# Changing a nanobody against a transglycosylase SLT domain

The target is a transglycosylase SLT domain-containing protein from Candidatus Moranbacteria.

Target sequence: MEEAVEFASEKTGVRKDFLMGMLVVESDLGRNTGQCSYREVEEGAERAYQNGQLSQRAYNTFIERREKIKGIAEKIGRDYEEVRVSCNPSRYAGTGGAMGIPQFMPDTWLLFEDKIGELVGKDNPDPWVVKDGVVAMALLLSDTPGVTKHNYYAERNAAKMYLSGTTSWQYDWYANQILYWASNYRRLLG

Starting nanobody, numbered sequentially along the chain: QVQLQESGGGLVQAGGSLRLSCAASGRTDGIKFMGWFRQAPGKEREFVATVHSRISTPVYADFVKGRFTLSRDNAKNMVYLQMNSLKPEDTAVYYCGALEPYPYGNHRSATVYWGQGTQVTVSS

Modelled complex:
């Protein structure tokens, strides 16, 4: 974990401790890349759609994402039904399926896949490989202006963007969790 | 859906203590954070304390300075805020909050559930 964070920090300019805080909160330092198999996600999505809990638009998005994760899994030699992903939410505005170390949806992974591969030296980077996933996380965070200059407010905004795609005050407590653990993660290392 | 119910607010003299409780009901499996915000008259709602569903160490706003302790009972879906050494500036409506991440569009998003709030008044 720490070696991957050093590598990603050097390659992207994202602050090492900020990456550590993100990894604590998002994946328990890589120990939790999702509580569900993708099989569970797809079975739950089908039931939710049949029961009127998942809209036609959200179901169509799920179908598109399923094709994307199939392609990603095939390229890295994984069974797409068995990979560990985020579970379906209690409110079916969408489905689960956030992949691996960075907890990226398949769409987001594909946006960064070529750049991740370039930085890690692979044709087919893997969301469930620690180094590849940490580089992916760092790349997304670096898209927020000021993050690579280690600006406090930029890091807060990048965290909220990572969670929700917005910087709304409603997500301040997520940013506060991230920055707290950025300063305190060593307490979890034993 | 998730519903939050606060209790334990009231009037207390400066230096006193109160314990706030928040009960979560409904589909709570997806809740990643629970915690407390507060809003004083004429001010914006501000963060007080939060705890992650899997990391037992709470995170506090700087103004807390060890006066408040957040705890969570996962079996009962309860969070508590023990407030000691209360000051007049702690007077506010205290809101329990819960955050559930979910995918939306090209990104994740999150739903924040709020309780109705409980009034804490600290007299000088």
């Amino acid at each position: 974990m720490e070696e991957a964070v050093e590598f990603a920090s050097e390659k992207t300019g994202v602050r090492k401790d900020f990456l550590m805080g993100m990894l604590v909160v998002e994946s328990d330092l890589g120990r939790n890349t999702g509580q569900c198999s993708y099989r569970e996600v797809e079975e739950g999505a089908e039931r939710a759609y049949q029961n009127g809990q998942l809209s036609q638009r959200a179901y169509n998005t799920f179908i598109e994402r399923r094709e994307k994760i199939k392609g990603i899994a095939e390229k890295i030699g994984r069974d797409y039904e068995e990979v560990r992903v985020s579970c379906n939410p209690s409110r079916y505005a969408g489905t689960g399926g956030a992949m691996g170390i960075p907890q990226f949806m398949p769409d987001t992974w594909l946006l960064f896949e070529d750049k991740i591969g370039e930085l890690v030296g692979k044709d087919n980077p893997d969301p469930w490989v620690v180094k590849d996933g940490v580089v992916a996380m760092a790349l997304l965070l670096s898209d927020t202006p000021g993050v690579t200059k280690h600006n406090y407010y930029a890091e807060r905004n990048a965290a909220k963007m990572y969670l929700s795609g917005t910087t709304s005050w409603q997500y301040d407590w997520y940013a506060n969790q991230i920055l707290y653990w950025a300063s305190n993660y060593r307490r979890l290392l034993g | 859906q998730v519903q939050l119910q606060e209790s334990g607010g009231g009037l207390v003299q400066a230096g006193g203590s109160l314990r706030l409780s928040c009960a979560a009901s409904g589909r709570t499996d997806g809740i990643k954070f629970m915690g407390w915000f507060r809003q004083a008259p004429g001010k914006e709602r501000e963060f007080v304390a939060t705890v992650h569903s899997r990391i037992s160490t709470p995170v506090y706003a700087d103004f807390v300075k060890g006066r408040f302790t957040l705890s969570r009972d996962n079996a009962k879906n309860m969070v508590y805020l023990q407030m000691n050494s209360l000051k007049p500036e702690d007077t506010a409506v205290y809101y329990c909050g819960a955050l559930e991440p979910y995918p939306y569009g090209n990104h994740r998003s999150a739903t924040v559930y709020w309780g109705q709030g409980t009034q804490v008044t600290v007299s000088s």

All structures here are computed, so every effect on binding is a prediction rather than a measurement.

## Step 1: Gly105Ser

The backbone of Gly105, in the binder's CDR3, hydrogen-bonds to target Arg65. Does serine strengthen the predicted hold? No, it stays roughly level, and the starting design remains the incumbent. Serine keeps the same bond, which needs no side chain.

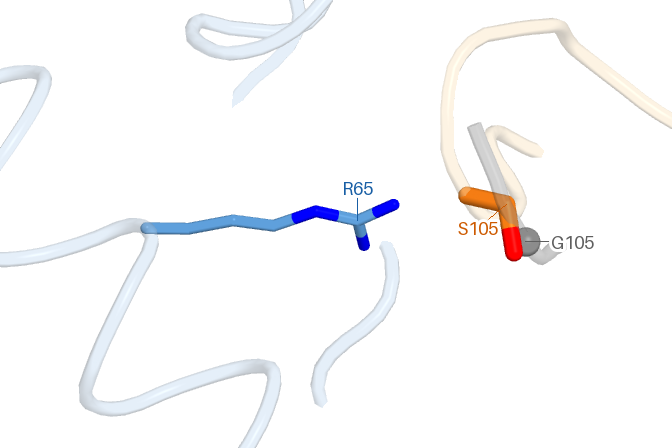
Gly105Ser near target Arg65, with the old side chain gray, the new one orange and target residues blue. Each close-up shows one of several predicted models, with close polar atoms joined by dashes; a bond that most other predictions lack is treated as absent in the text.

## Step 2: Tyr102Pro

CDR3's Tyr102 rests against target Pro89 and Ala93 and hydrogen-bonds to Arg91. Does proline undermine the incumbent's predicted binding? Yes, badly. Proline meets target Leu163 instead, the pose shifts, and binder Arg108 loses its salt bridge to target Glu26. Proline's constrained backbone may reshape the loop.

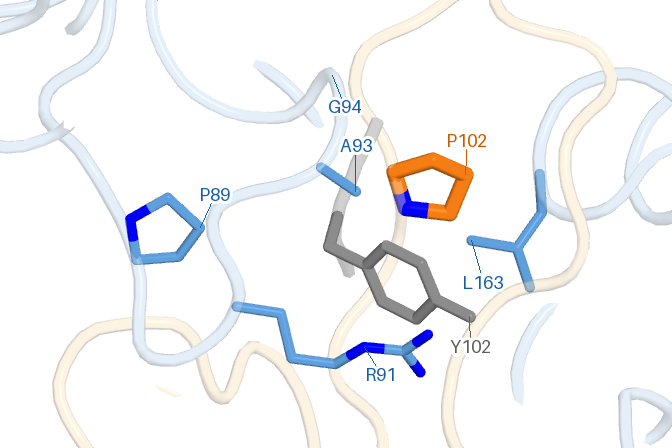
Tyr102Pro with target Pro89, Arg91, Ala93 and Leu163.

## Step 3: Pro103Phe

Next door, Pro103 touches target Thr95, Gly96 and Met105. Which way does predicted affinity move with phenylalanine? Upward, making this the new incumbent. The ring keeps target Thr95 and Met105 and trades Gly96 for Ala98. A larger nonpolar side chain probably fills this patch better.

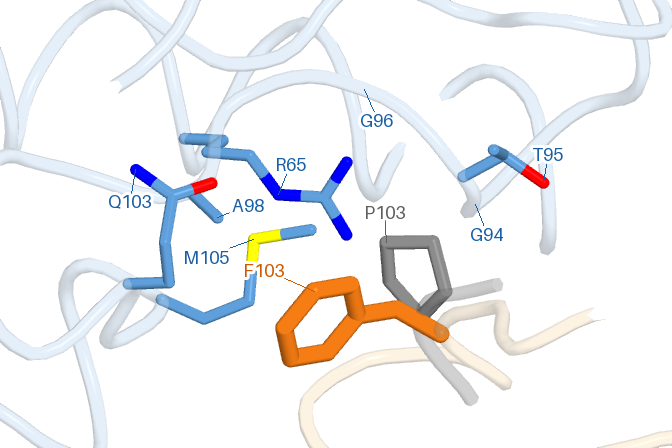
Pro103Phe with target Thr95, Gly96, Ala98 and Met105.

## Step 4: Asp29Asn and Val59Ala

Asp29 in CDR1 touches target Pro89, while Val59 in CDR2 lies against target Gln177 and Tyr180. Do asparagine and alanine, respectively, tighten modeled binding? No, it weakens. Asn29 finds no lasting partner, and Ala59 reaches only Tyr180. Either loss could be responsible.

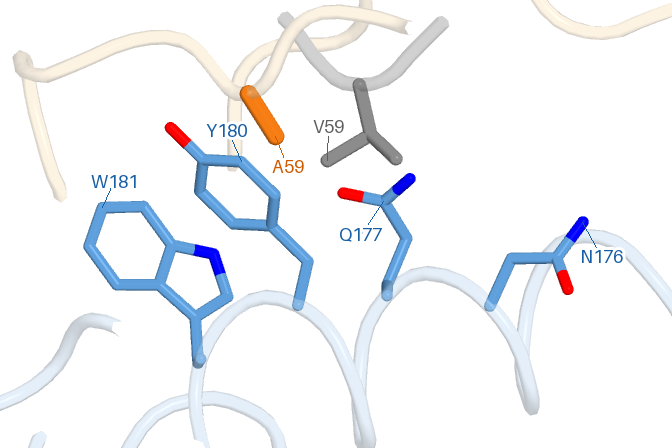
Val59Ala with target Asn176, Gln177, Tyr180 and Trp181.

## Step 5: Ile55Leu

CDR2's Ile55 sits against target Val24 and Trp181. Does leucine erode the predicted hold? No, it builds on it and joins the incumbent.

Leucine also reaches target Val25, so its branching may suit this hydrophobic spot better. The neighbors may contribute too: binder His52 lets go of Val25, while binder Arg54 touches target Asp28 and hydrogen-bonds to the backbone of Val24 and Val25.

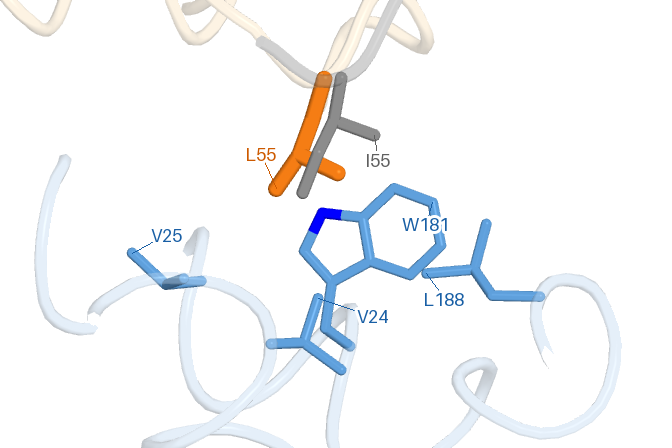
Ile55Leu with target Val24, Val25 and Trp181.

## Step 6: Val59Asp

Binder Val59 now lies against target Asn176, Gln177 and Tyr180. Where does aspartate take the computed affinity? Sharply downward. It only grazes those residues. Aspartate favors water and has no positive partner among them, so it probably cannot replace valine's nonpolar packing.

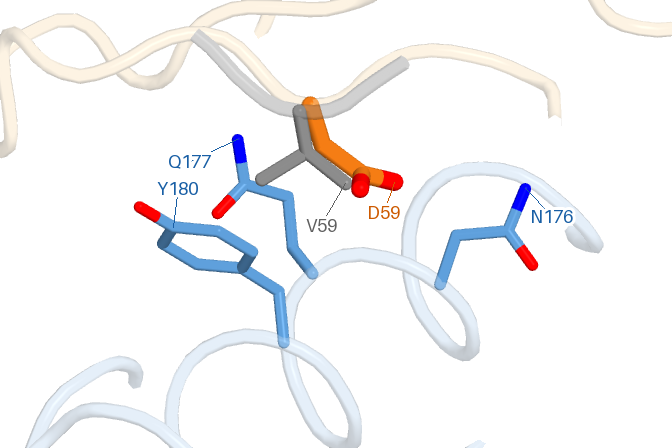
Val59Asp with target Asn176, Gln177 and Tyr180.

## Step 7: Thr50Leu

Thr50 in CDR2 nestles against target Trp173 and Gln177. Is leucine expected to strengthen binding? No, it weakens it greatly. The binder has no reliably modeled placement, so there are no new contacts to read. Leucine may be too large for the space.

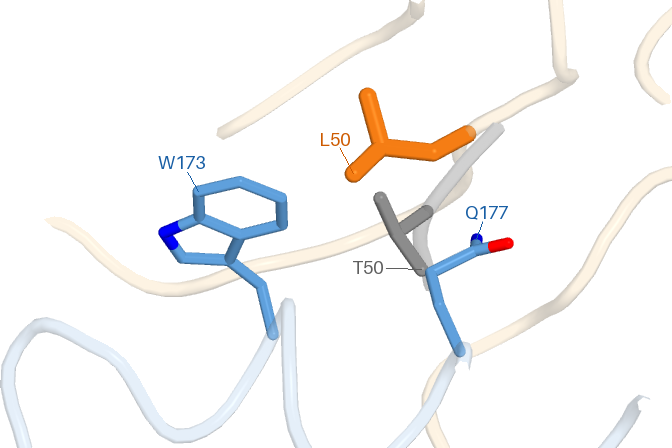
Thr50Leu with target Trp173 and Gln177.

## Step 8: Tyr104Phe

CDR3's Tyr104 touches target Ala93. Does phenylalanine undercut the incumbent's predicted binding? No, it keeps pace, though it is not carried forward. The new ring has no consistent target contact, suggesting that both the hydroxyl and the Ala93 contact matter little.

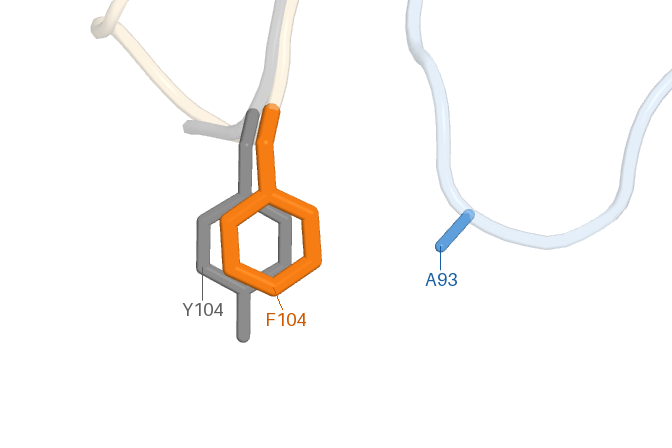
Tyr104Phe with target Ala93.

## Step 9: Phe103Ser

Binder Phe103 lies against target Ala98 and Met105, and its backbone hydrogen-bonds to that of Thr95. Which way does serine move predicted affinity? Downward. It keeps a backbone bond to Thr95 and still touches Met105, but loses Ala98. The ring's nonpolar bulk is probably what is missing.

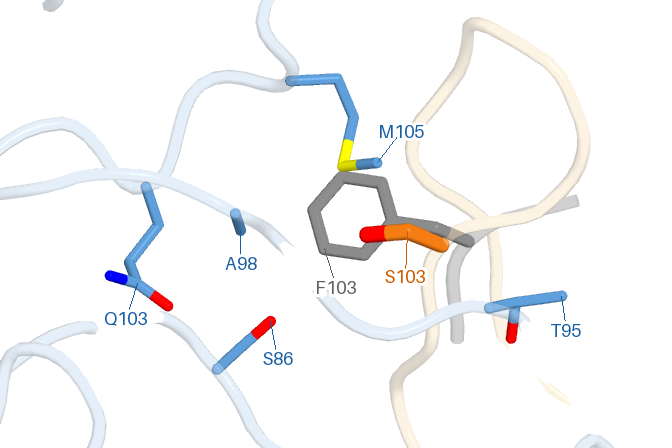
Phe103Ser with target Thr95, Ala98 and Met105.

## Step 10: Gly97Tyr

Gly97, at the base of CDR3, just brushes target Trp173. Does tyrosine firm up the modeled grip? No, the grip becomes far weaker, and no trustworthy binding arrangement emerges. The ring may crowd the interface or the nanobody's own fold.

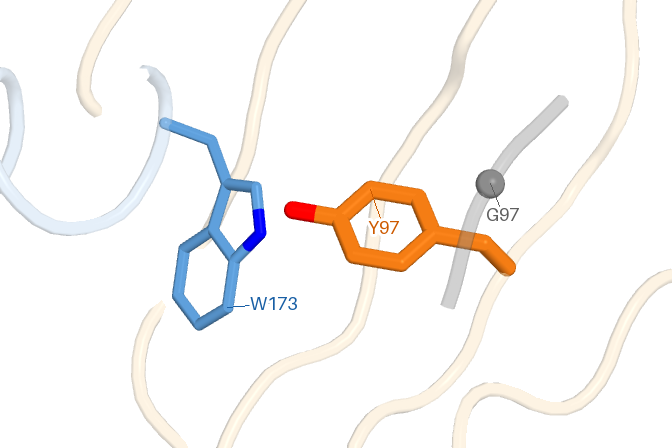
Gly97Tyr with target Trp173.

## Step 11: Tyr102Phe

Binder Tyr102 now leans on target Arg91. Does phenylalanine compromise predicted binding? No, it holds level, and the incumbent stays. The ring settles against target Pro89 instead. The hydroxyl appears dispensable, so proline's earlier cost likely came from losing the aromatic ring or constraining the backbone.

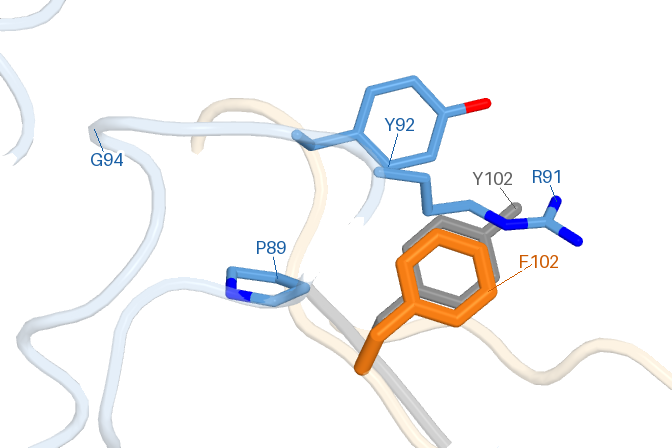
Tyr102Phe with target Pro89 and Arg91.

## Step 12: Arg108Tyr

Arg108 in CDR3 forms a salt bridge with target Glu26 and touches Leu163. Where does expected affinity go with tyrosine? Steeply down.

Tyrosine hydrogen-bonds to target Glu26 and the backbone of Gln103, and lies against Tyr162 and Leu163. But the salt bridge is gone, and binder Pro101 and Phe103 each give up a contact. Added contacts apparently cannot make up for the charge pair and the disturbed loop.

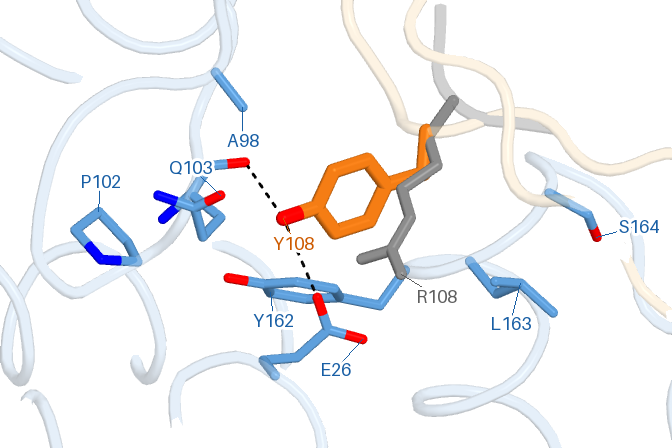
Arg108Tyr with target Glu26, Gln103, Tyr162 and Leu163.

## Step 13: Val51His

CDR2's Val51 only skims target Gln177. Does histidine improve predicted binding? No, it weakens it. Histidine is just as peripheral, but binder Arg54 loses its hold on target Val24, Val25 and Asp28, while binder His52 regains its bond to Val25. The effect is probably indirect, through the shape of CDR2.

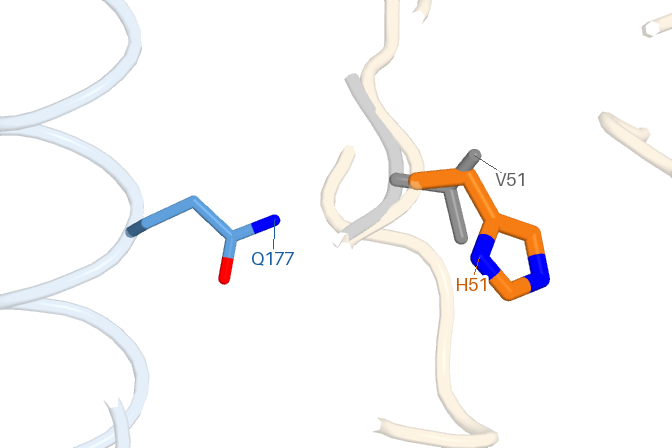
Val51His with target Gln177.

## Step 14: Phe33Leu and Ser109Val

Phe33 in CDR1 contacts target Tyr174 and Gln177, while Ser109 in CDR3 grazes target Leu163 and Ser164. Do leucine and valine, respectively, undermine the modeled hold? No, they build on it, and both enter the incumbent.

Leu33 keeps the old partners and adds target Trp173, while Val109 stays marginal. Elsewhere, binder Asn106 gains a hydrogen bond to target Arg65. Better packing at position 33 is plausible, but neither change is tested alone.

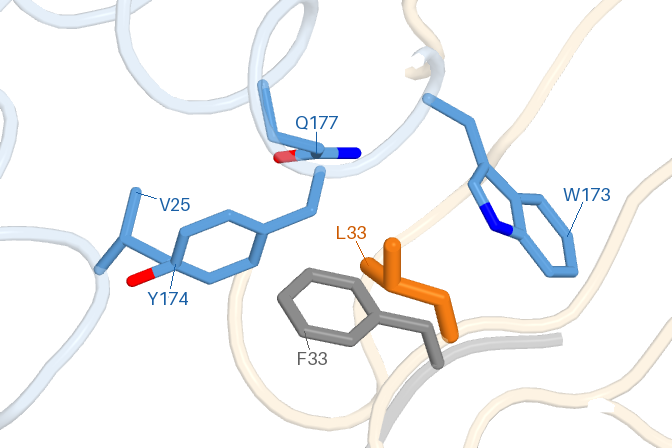
Phe33Leu with target Trp173, Tyr174 and Gln177.

## Step 15: Phe103Asp

Binder Phe103 still covers target Ala98 and Met105. Which direction does computed affinity take with aspartate? Downward. Aspartate keeps Met105 and forms a salt bridge with target Arg65, but Ala98 is lost, as is binder Asn106's bond to Arg65. As with serine, a small polar group seems a poor substitute for the ring.

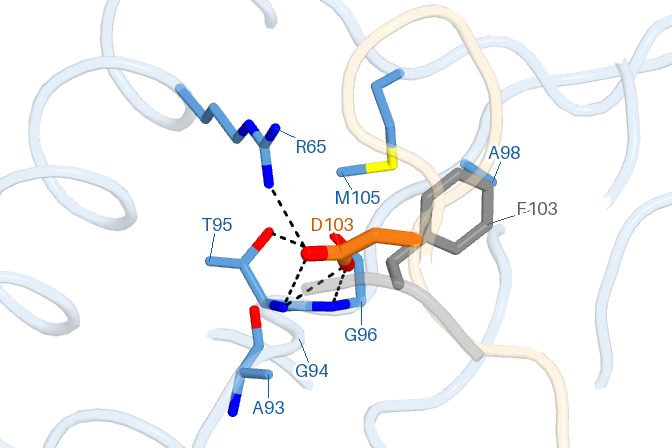
Phe103Asp with target Arg65, Ala98 and Met105.

## Step 16: Arg27Phe

CDR1's Arg27 rests against target Arg91. Does phenylalanine strengthen predicted binding? No, it stays about the same, so arginine remains. The ring makes only glancing contact with target Ser90, suggesting that this position contributes little.

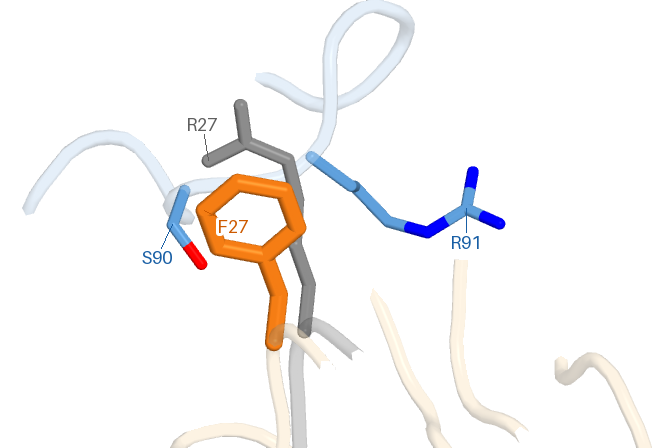
Arg27Phe with target Ser90 and Arg91.

## Step 17: Met34Val and Ala98Met

Met34 in CDR1 and Ala98 in CDR3 both make slight contact with target Trp173. Do valine and methionine, respectively, undermine the incumbent's expected binding? No, the pair keeps pace, but is not adopted. Both stay at the fringe of Trp173, which may explain the small effect.

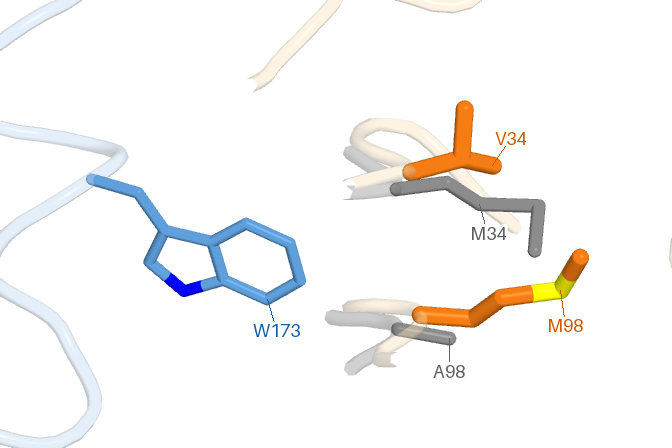
Met34Val and Ala98Met with target Trp173.

## The resulting design

The best design is the one from step 14, carrying Phe33Leu, Ile55Leu, Pro103Phe and Ser109Val. It is predicted to bind far better than the starting nanobody, and its interface is modeled with confidence.

Final sequence: QVQLQESGGGLVQAGGSLRLSCAASGRTDGIKLMGWFRQAPGKEREFVATVHSRLSTPVYADFVKGRFTLSRDNAKNMVYLQMNSLKPEDTAVYYCGALEPYFYGNHRVATVYWGQGTQVTVSS

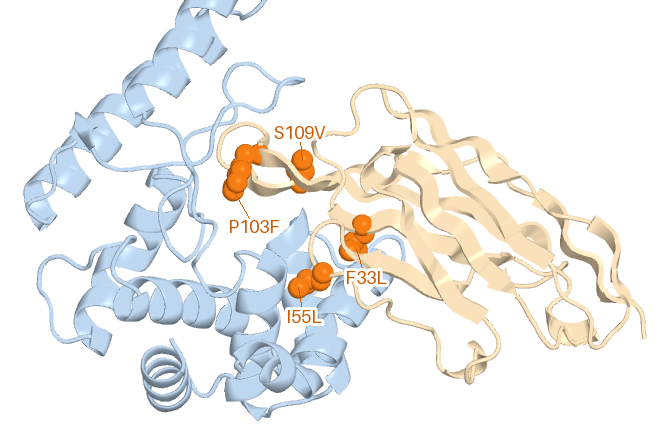
The final complex, with the target pale blue, the binder pale orange and the changed side chains as orange spheres.

## What this target wants

The predictions favor nonpolar side chains of the right size on the target's helical surface. Binder Leu55 suits target Val24, Val25 and Trp181, and binder Val59 suits the patch around target Tyr180. Binder Thr50 and Leu33 meet target Trp173 and Gln177, though Leu33 is only tested alongside Val109. The binder's framework residues Phe37, Arg45, Phe47 and Trp114, never varied here, cover target Trp169 and Trp173.

In CDR3, the models favor a large nonpolar ring at 103 against target Ala98 and Met105, either tyrosine or phenylalanine at 102, and a positively charged arginine at 108 paired with target Glu26. Binder positions 27, 104 and 105 tolerate the changes tried, without benefit.

The predictions argue against added bulk at binder positions 50 and 97, histidine at 51, aspartate at 59, proline at 102, small polar residues at 103, and trading the salt bridge at 108 for aromatic contacts.